The starting design is a 126-residue nanobody modelled against nitrilotriacetate monooxygenase component B from Actinomycetes.

Target sequence: MSAPLNTPPELSPEDALVDRVKEVHRFYPTGVTIVTSEVDGEPFGLAVNAFSSLSLAPPMVLVCLAATATSYPKFFLRDHMAINILAFDQDYVAARLGTSDPRKFDSVEWHLGEHGAPLLAGAAATLELWVETRIPAYTHTIFVGRVVNAERHDRPPLVYMNRQFFDSTPLLEQSGAGN

Starting binder: QVQLQESGGGLVQAGGSLRLSCAASGNISSIVSMGWYRQAPGKERELVASIYRFGHTIYADSVKGRFTISRDNAKNTVYLQMNSLKPEDTAVYYCAAEQLSDDGGIGTLEGFIIYWGQGTQVTVSS

Computed backbone of the complex, before any changes:
């Protein structure tokens, strides 16, 4: 065959399906969380939107952490962690803590919760967890935790959809309308 | 794809001022932040200032109090007002825009794509 390669290679059937799955995910709106813990007073964490309630009797949640994340190994050293649901104006927190920068917590205010997990100042809501089960799953590990503390603040949450952050304040302002 | 167009560089005496601007076009809805980096000869590129969509700003320590970043959301343009310029501020200034990596939108929110402008020279003479 003498024809030159003048076109880009086509995606494999598997890669084409992954692209379609990504398009589906873009239309699933989520909150934005920072999953945090600490070792010897040094906080670590990463931005996650793969968070779900699992049970209310007892109260259980899960988060899926990527094995490629710089902080991933550290989440095996501690059973305490926190889920910090970001507020409408904390898009920068998501961006900063979504990096591998070792100094990423330097510009973010936090304090230890009653159960020893870092809680971010200004978050819309926080959960403290005790991790009970870790389930390896392909590129991620599912961390299943029992909720040991929960607090909601009066701040509209940050929304993530279609690769964009949104301020939920207008939605909450609409939610009080009666008929 | 994001395209960035910088302007406003030039030669200025120490103590003077310059204003840089950068307009973003293309697929701009997923940009999280815009800002400037600079690179002097023989040095690594360093952050100068950035501004996030909902207004948070970050400045390098070396420019705090002298430089101000601002954003015009209607024009998708950011500005860097540089006052009290010093010879040490001499560098090529690059506009940068941070966009979330397309990892499917569900999972760990890691990885940002940085788009760069072509750079504009700022030279501060003594």
């Amino acid at each position: 065959m003498s024809a030159p390669l003048n076109t880009p290679p086509e995606l494999s059937p598997e890669d084409a399906l992954v692209d379609r799955v990504k398009e589906v995910h873009r239309f699933y709106p989520t909150g934005v969380t920072i999953v945090t813990s600490e070792v010897d007073g040094e906080p670590f964490g990463l931005a996650v939107n793969a968070f779900s309630s699992l049970s209310l009797a007892p109260p259980m949640v899960l988060v899926c952490l990527a094995a490629t994340a710089t902080s991933y190994p550290k989440f095996f050293l501690r059973d305490h962690m926190a889920i910090n649901i970001l507020a409408f104006d904390q898009d920068y927190v998501a961006a900063r803590l979504g990096t591998s920068d070792p100094r990423k917590f330097d510009s973010v205010e936090w304090h230890l919760g009653e159960h020893g997990a870092p809680l971010l100042a200004g978050a819309a809501a926080t959960l403290e967890l005790w991790v009970e089960t870790r389930i390896p799953a392909y590129t991620h590990t599912i961390f299943v935790g029992r909720v040991v503390n929960a607090e909601r603040h009066d701040r509209p949450p940050l929304v993530y959809m279609n690769r964009q952050f949104f301020d939920s304040t207008p939605l909450l302002e609409q939610s009080g309308a009666g008929n | 794809q994001v395209q960035l167009q910088e302007s406003g560089g030039g030669l200025v005496q120490a103590g003077g001022s310059l204003r840089l601007s950068c307009a973003a076009s293309g697929n701009i809805s997923s940009i999280v932040s815009m800002g400037w980096y600079r690179q002097a000869p023989g040095k690594e590129r360093e952050l100068v200032a950035s501004i996030y969509r909902f207004g948070h700003t970050i400045y390098a320590d070396s420019v705090k109090g002298r430089f101000t970043i601002s954003r015009d959301n209607a024009k998708n343009t950011v500005y860097l007002q540089m006052n009290s310029l010093k010879p040490e501020d001499t560098a090529v200034y690059y506009c940068a825009a941070e966009q979330l990596s397309d990892d499917g939108g569900i999972g760990t929110l890691e990885g940002f794509i940085i788009y760069w402008g072509q750079g504009t020279q700022v030279t501060v003479s003594s």

The binder's CDR1 loop rests by target Arg163, Gln164 and Phe165. CDR2 meets the target helix bearing Asp91 and Tyr92, with binder Phe54 also reaching the target strand from Phe165 to Asp167. The long CDR3 pairs its backbone with target Ala47, Asn49 and Ala50, then brings binder Phe112 against target Ala95 and Gly98.

All structures and binding effects here come from computation, not experiment. Each mutant is compared with the parent sequence, meaning the best design so far, and every swap is in the binder.

Should a mutant with Arg53 to Lys and Ile58 to Asp bind worse than the parent sequence?

Prediction: No, it should bind better. In CDR2, Ile58 only grazes target Arg96, whereas Asp58 forms a salt bridge with it, and binder His56 gains a hydrogen bond to the same arginine. Lys53 keeps the backbone hydrogen bond to target Asp91 and adds a bond to the backbone of target Phe165. Charge pairing plausibly helps, though neither swap is tested alone. Both are carried forward.

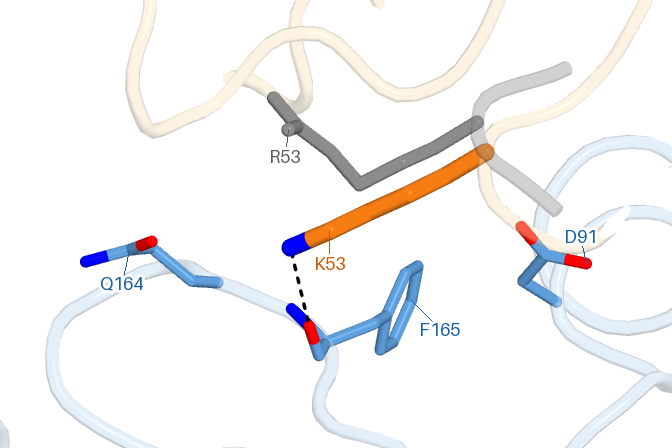
Arg53 to Lys beside target Asp91, Gln164 and Phe165, with the old side chain gray, the new one orange and target residues blue. Dashes in these pictures mark polar contacts in a single prediction; only those that persist from model to model count as bonds in the text.

Which binds more tightly, the Gly104 to Arg mutant or the parent sequence?

Prediction: Neither; they look equivalent. Gly104 in CDR3 just brushes target Lys22, and the arginine finds no lasting partner, so its charge seems to go unused. Binder Leu100 also loses its packing against target Tyr160. The swap is dropped.

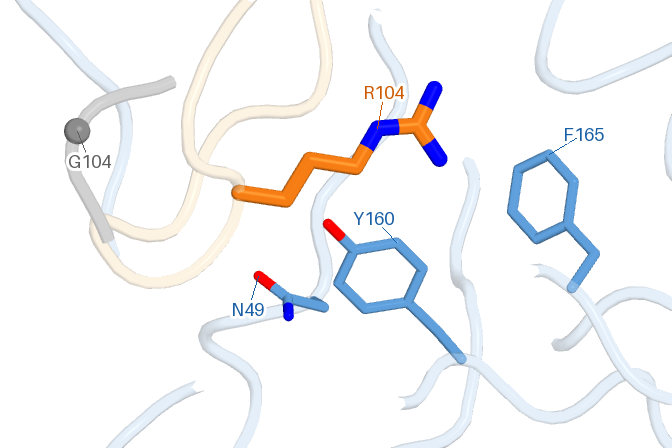
Gly104 to Arg, with the old binder overlaid on the new pose, near target Asn49, Tyr160 and Phe165.

Suppose Leu100 to Tyr and Gly105 to Tyr are introduced. What happens to binding?

Prediction: Probably little change. In CDR3, Leu100 lies against target Tyr160 and Phe165. Tyr100 keeps only the latter contact but hydrogen-bonds to the backbone of target Ala94 and Ala95, perhaps an even trade. Tyr105 gives up glycine's faint touch on target His25 and settles on nothing. Neither swap is kept.

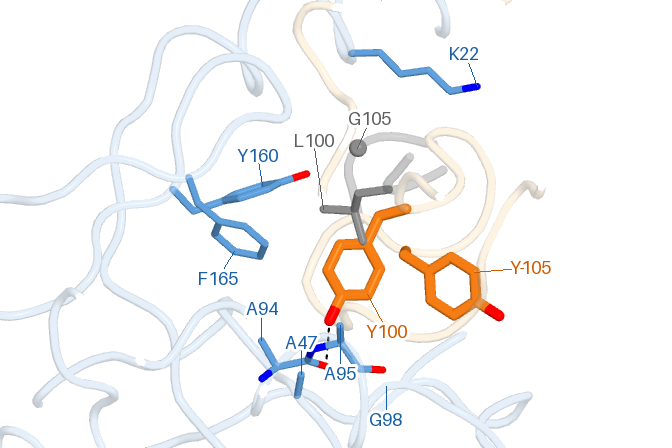
Leu100 to Tyr and Gly105 to Tyr, with target residues including Ala94, Ala95, Tyr160 and Phe165.

Might a mutant with Ser30 to Arg and Thr108 to Ser bind more poorly?

Prediction: No; binding should be similar. In CDR1, Arg30 packs against target Arg163, which serine hardly reaches, but bringing positive charges together may cancel the benefit. In CDR3, threonine and serine alike only skim target Leu46, Ala47, Asn49 and Ala66, so the lost methyl group seems to matter little. The parent sequence stays.

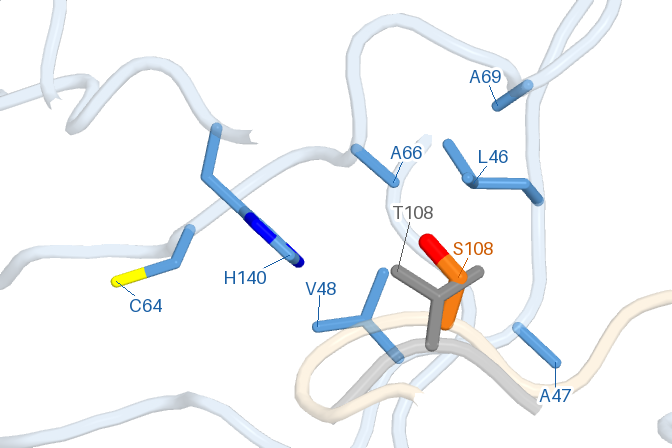
Thr108 to Ser among target Leu46, Ala47, Val48, Cys64, Ala66, Ala69 and His140.

Is Gly107 to Lys with Gly111 to Ser an upgrade?

Prediction: No, more of a sidegrade. Gly107 in CDR3 makes a backbone-to-backbone hydrogen bond with target Asn49, while Lys107 sits only loosely there. Binder position 111 grazes target Gly98 either way. The contacts do not explain why losing the bond has no evident cost. Both glycines remain.

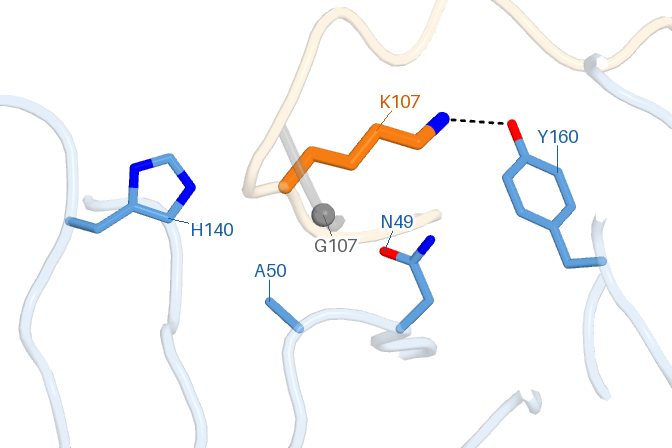
Gly107 to Lys near target Asn49, Ala50, His140 and Tyr160.

Should His56 to Asn with Gly104 to Tyr make binding worse?

Prediction: No, it should be about the same. In CDR2, Asn56 keeps histidine's contact with target Tyr92 but not its hydrogen bond to target Arg96. Tyr104 reaches target Tyr160 and Phe165, aromatic partners that glycine does not engage. Meanwhile binder Gly107 loses its bond to target Asn49, and binder Leu109 leaves target Tyr160. Gains and losses may balance, and neither swap is retained.

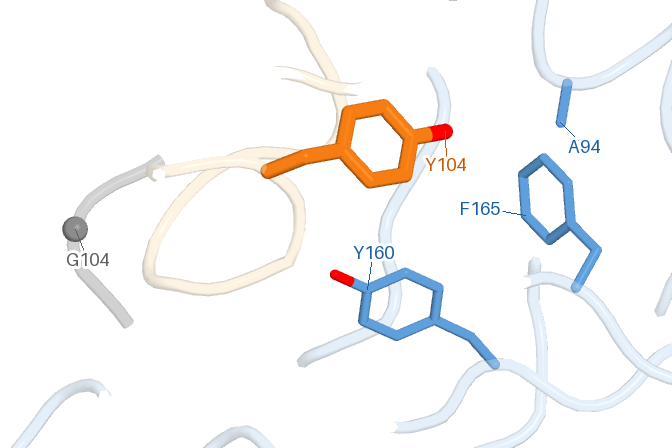
Gly104 to Tyr, with the old binder overlaid on the new pose, beside target Ala94, Tyr160 and Phe165.

Compare a mutant carrying Ser29 to Gly and Thr57 to Ile with the parent sequence: which binds more tightly?

Prediction: Neither has the edge. Removing the serine side chain loosens CDR1's contact with target Gln164, and CDR2 position 57 has no stable partner as either residue. Salt bridges appear from binder Asp102 and Asp103 to target Arg163 and Lys22, respectively, without a net predicted gain. The parent sequence stands.

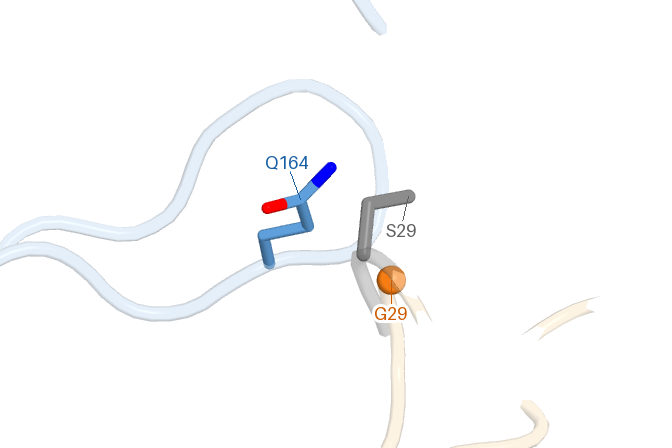
Ser29 to Gly next to target Gln164.

Suppose the binder takes Phe54 to Arg and Thr108 to Leu. How does binding respond?

Prediction: It probably weakens. Phe54 nestles among target Asp91, Leu158, Phe165, Phe166 and Asp167. Arginine gains a salt bridge to target Asp167 but loses the leucine and both phenylalanines, and binder Lys53 loses its bond to target Phe165. Leu108, like threonine, makes only glancing contact. Lost hydrophobic packing is the likelier cause, although the swaps are not separated. Both are discarded.

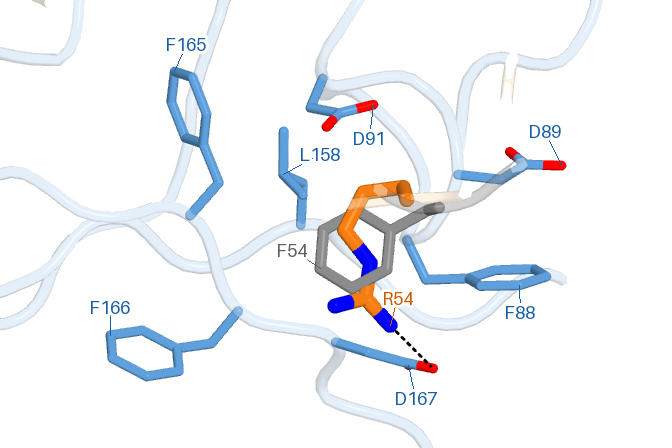
Phe54 to Arg among target Phe88, Asp89, Asp91, Leu158, Phe165, Phe166 and Asp167.

Might Ser30 to Arg alone be expected to give poorer binding?

Prediction: No; binding should be similar. A light touch on target Arg163 and Gln164 again becomes packing against that arginine, with like charges close together. Added surface and repulsion may offset each other. The mutant is not adopted.

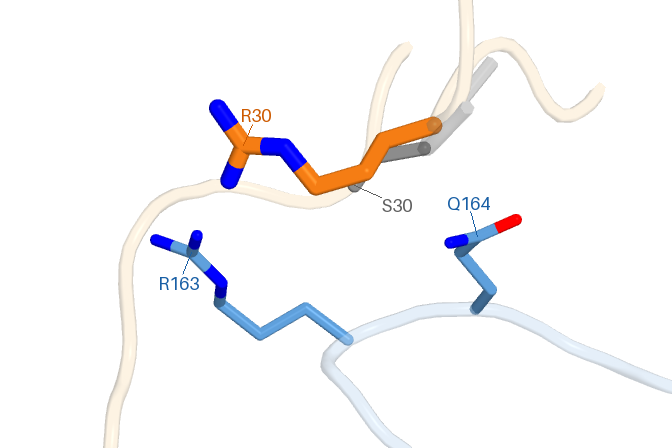
Ser30 to Arg beside target Arg163 and Gln164.

Is Phe54 to Ile with His56 to Gln an upgrade?

Prediction: No, a downgrade. Isoleucine is hydrophobic, yet it too loses target Leu158, Phe165 and Phe166, suggesting that this site needs a ring's reach and breadth. Gln56 stays against target Tyr92 but lacks the bond to target Arg96. Binder Lys53 also exchanges its bonds to target Asp91 and Phe165 for one to target Gln164. Either swap could contribute, and neither is kept.

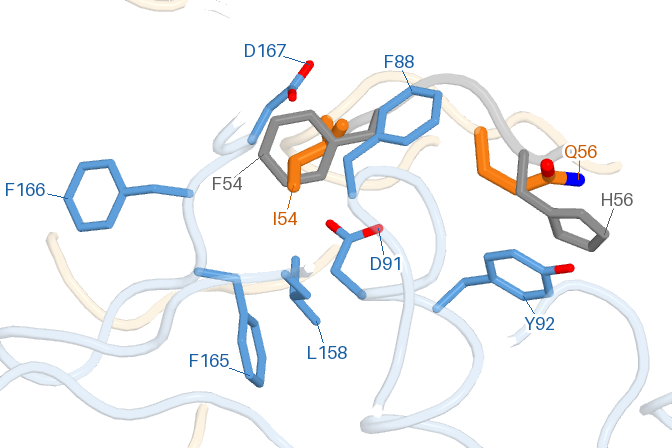
Phe54 to Ile and His56 to Gln, with target residues including Asp91, Tyr92, Leu158, Phe165 and Phe166.

Should a mutant with His56 to Leu and Phe112 to Ser bind worse than the parent sequence?

Prediction: Yes, worse. Leu56 still meets target Tyr92, but its side chain cannot hydrogen-bond to target Arg96. In CDR3, Ser112 gives up the ring's packing against target Ala95 and merely brushes target Thr99. The Asn56 mutant lacks the same hydrogen bond without a predicted penalty, so suspicion leans toward the missing ring, though that mutant has new contacts that may compensate. The parent sequence is unchanged.

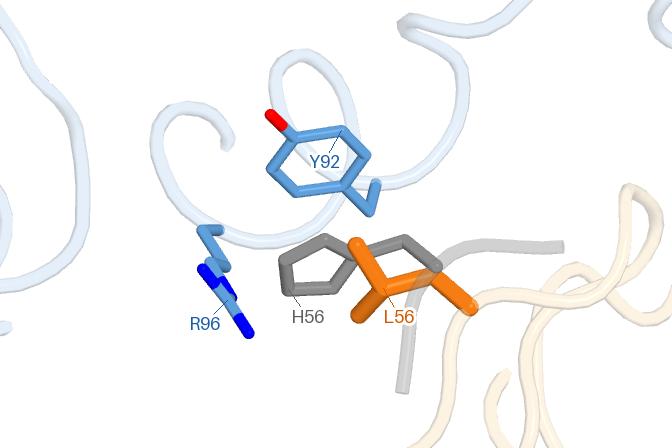
His56 to Leu beside target Tyr92 and Arg96.

Which binds more tightly, the parent sequence or a mutant with Ser30 to Arg and Gly105 to Pro?

Prediction: The mutant. Where Gly105 grazes target His25, Pro105 rests against target Ala66, and its ring may also stiffen CDR3. Arg30 lies along target Arg163 and Gln164, this time hydrogen-bonding to the former's backbone. Since Ser30 to Arg alone changes little, the gain probably comes from proline or from the combination. Both swaps are carried forward.

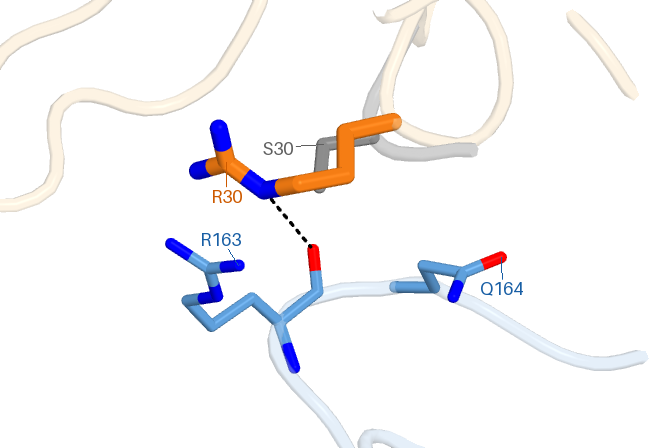
Ser30 to Arg with target Arg163 and Gln164.

Suppose Tyr52 to Ser and Glu98 to Trp are introduced. What becomes of binding?

Prediction: It probably weakens. In CDR2, Tyr52 leans on target Tyr92, and serine replaces that packing with a hydrogen bond to target Asp91. In CDR3, Glu98 scarcely meets target Ala95, and tryptophan finds no steady contact. Binder Arg30 also loses its bond to target Arg163. A small polar group may be a poor substitute for aromatic packing, but the bulky tryptophan could share the blame. Both swaps are dropped.

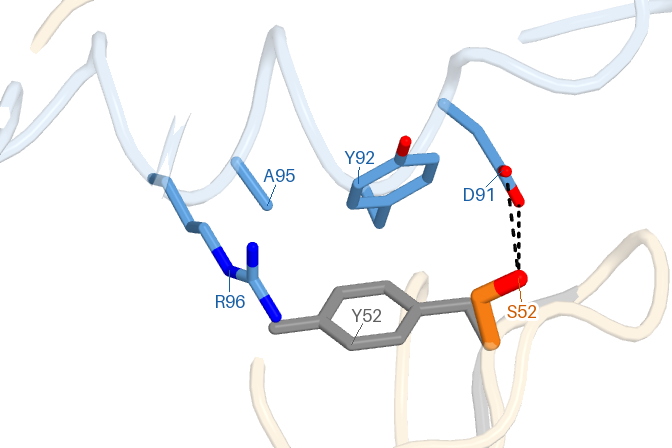
Tyr52 to Ser near target Asp91, Tyr92, Ala95 and Arg96.

Might Ser29 to Gly on its own weaken binding?

Prediction: No; binding should be much the same. In this parent sequence, Ser29 already makes only slight contact with target Gln164, and glycine does likewise, suggesting that the hydroxyl contributes little. Serine stays.

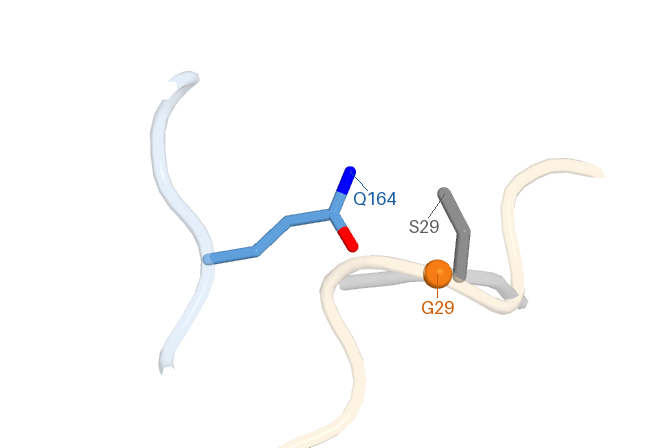
Ser29 to Gly beside target Gln164.

Is Phe112 to Trp an upgrade?

Prediction: Yes, an upgrade. Phenylalanine covers target Ala95 and Gly98, and tryptophan keeps both while extending to target Ala94 and Phe165. The small residues of this helix plausibly leave room for a broader ring. Binder Val32 gains contact with target Asp91, while binder Gly111 loses a backbone hydrogen bond to target Gly98. As the only swap, Phe112 to Trp earns the credit and is carried forward.

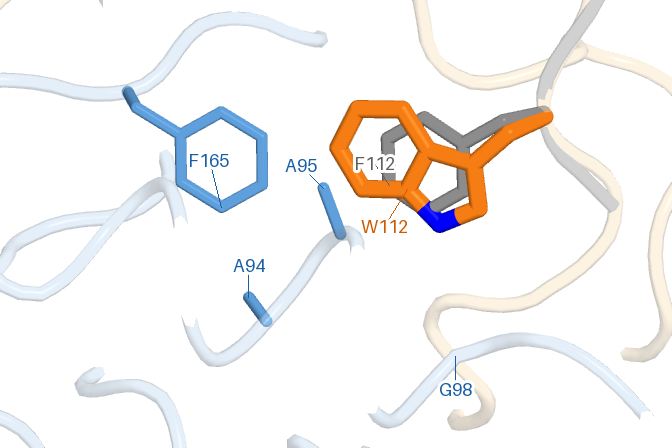
Phe112 to Trp with target Ala94, Ala95, Gly98 and Phe165.

Should the Arg30 to Glu mutant bind worse than the parent sequence?

Prediction: No, about the same. Glutamate keeps the packing against target Arg163 and turns a like-charge encounter into a salt bridge. However, the hydrogen bond to that residue's backbone disappears, as does the one from binder His56 to target Arg96. These losses may offset the better charge match. Arg30 stays.

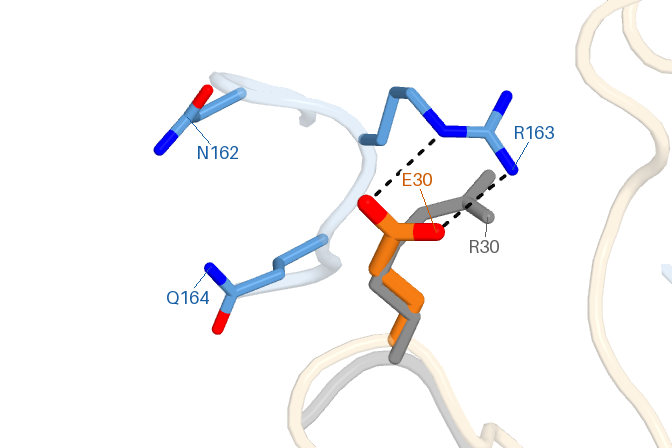
Arg30 to Glu beside target Asn162, Arg163 and Gln164.

The best design overall carries Ser30 to Arg, Arg53 to Lys, Ile58 to Asp, Gly105 to Pro and Phe112 to Trp. It is predicted to bind far better than the starting design, and its interface is modelled with confidence.

Final binder: QVQLQESGGGLVQAGGSLRLSCAASGNISRIVSMGWYRQAPGKERELVASIYKFGHTDYADSVKGRFTISRDNAKNTVYLQMNSLKPEDTAVYYCAAEQLSDDGPIGTLEGWIIYWGQGTQVTVSS

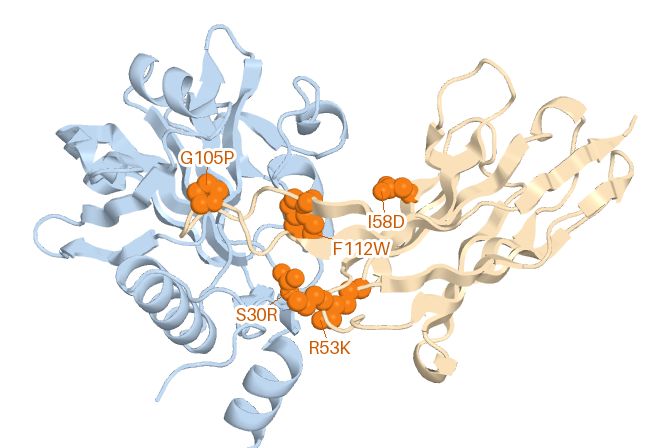
The whole final complex, with the target pale blue, the binder pale orange and side chains that differ from the start as orange spheres.

The predictions favor a binder that lays aromatic rings on the target helix and neighbouring strands: Phe54 against target Leu158, Phe165 and Phe166, Tyr52 against target Tyr92, and Trp112 across target Ala94, Ala95, Gly98 and Phe165. They also favor Asp58 opposite target Arg96 together with Lys53 at the backbone of target Phe165, and Pro105 against target Ala66, tested alongside Arg30. In the final model, binder Asp102 pairs with target Arg26 and Arg163, while binder Gly107 and Leu109 hold the target backbone at Ala47, Asn49 and Ala50.

Binder position 30 appears to accept either charge, and neither removing the side chain at 29 nor adding bulk at 104 brings a predicted gain. The main thing to avoid is replacing the rings at binder positions 52, 54 and 112 with non-aromatic side chains. Each such mutant also carries a second swap, but all are predicted to bind worse, even when a new salt bridge or hydrogen bond appears in exchange.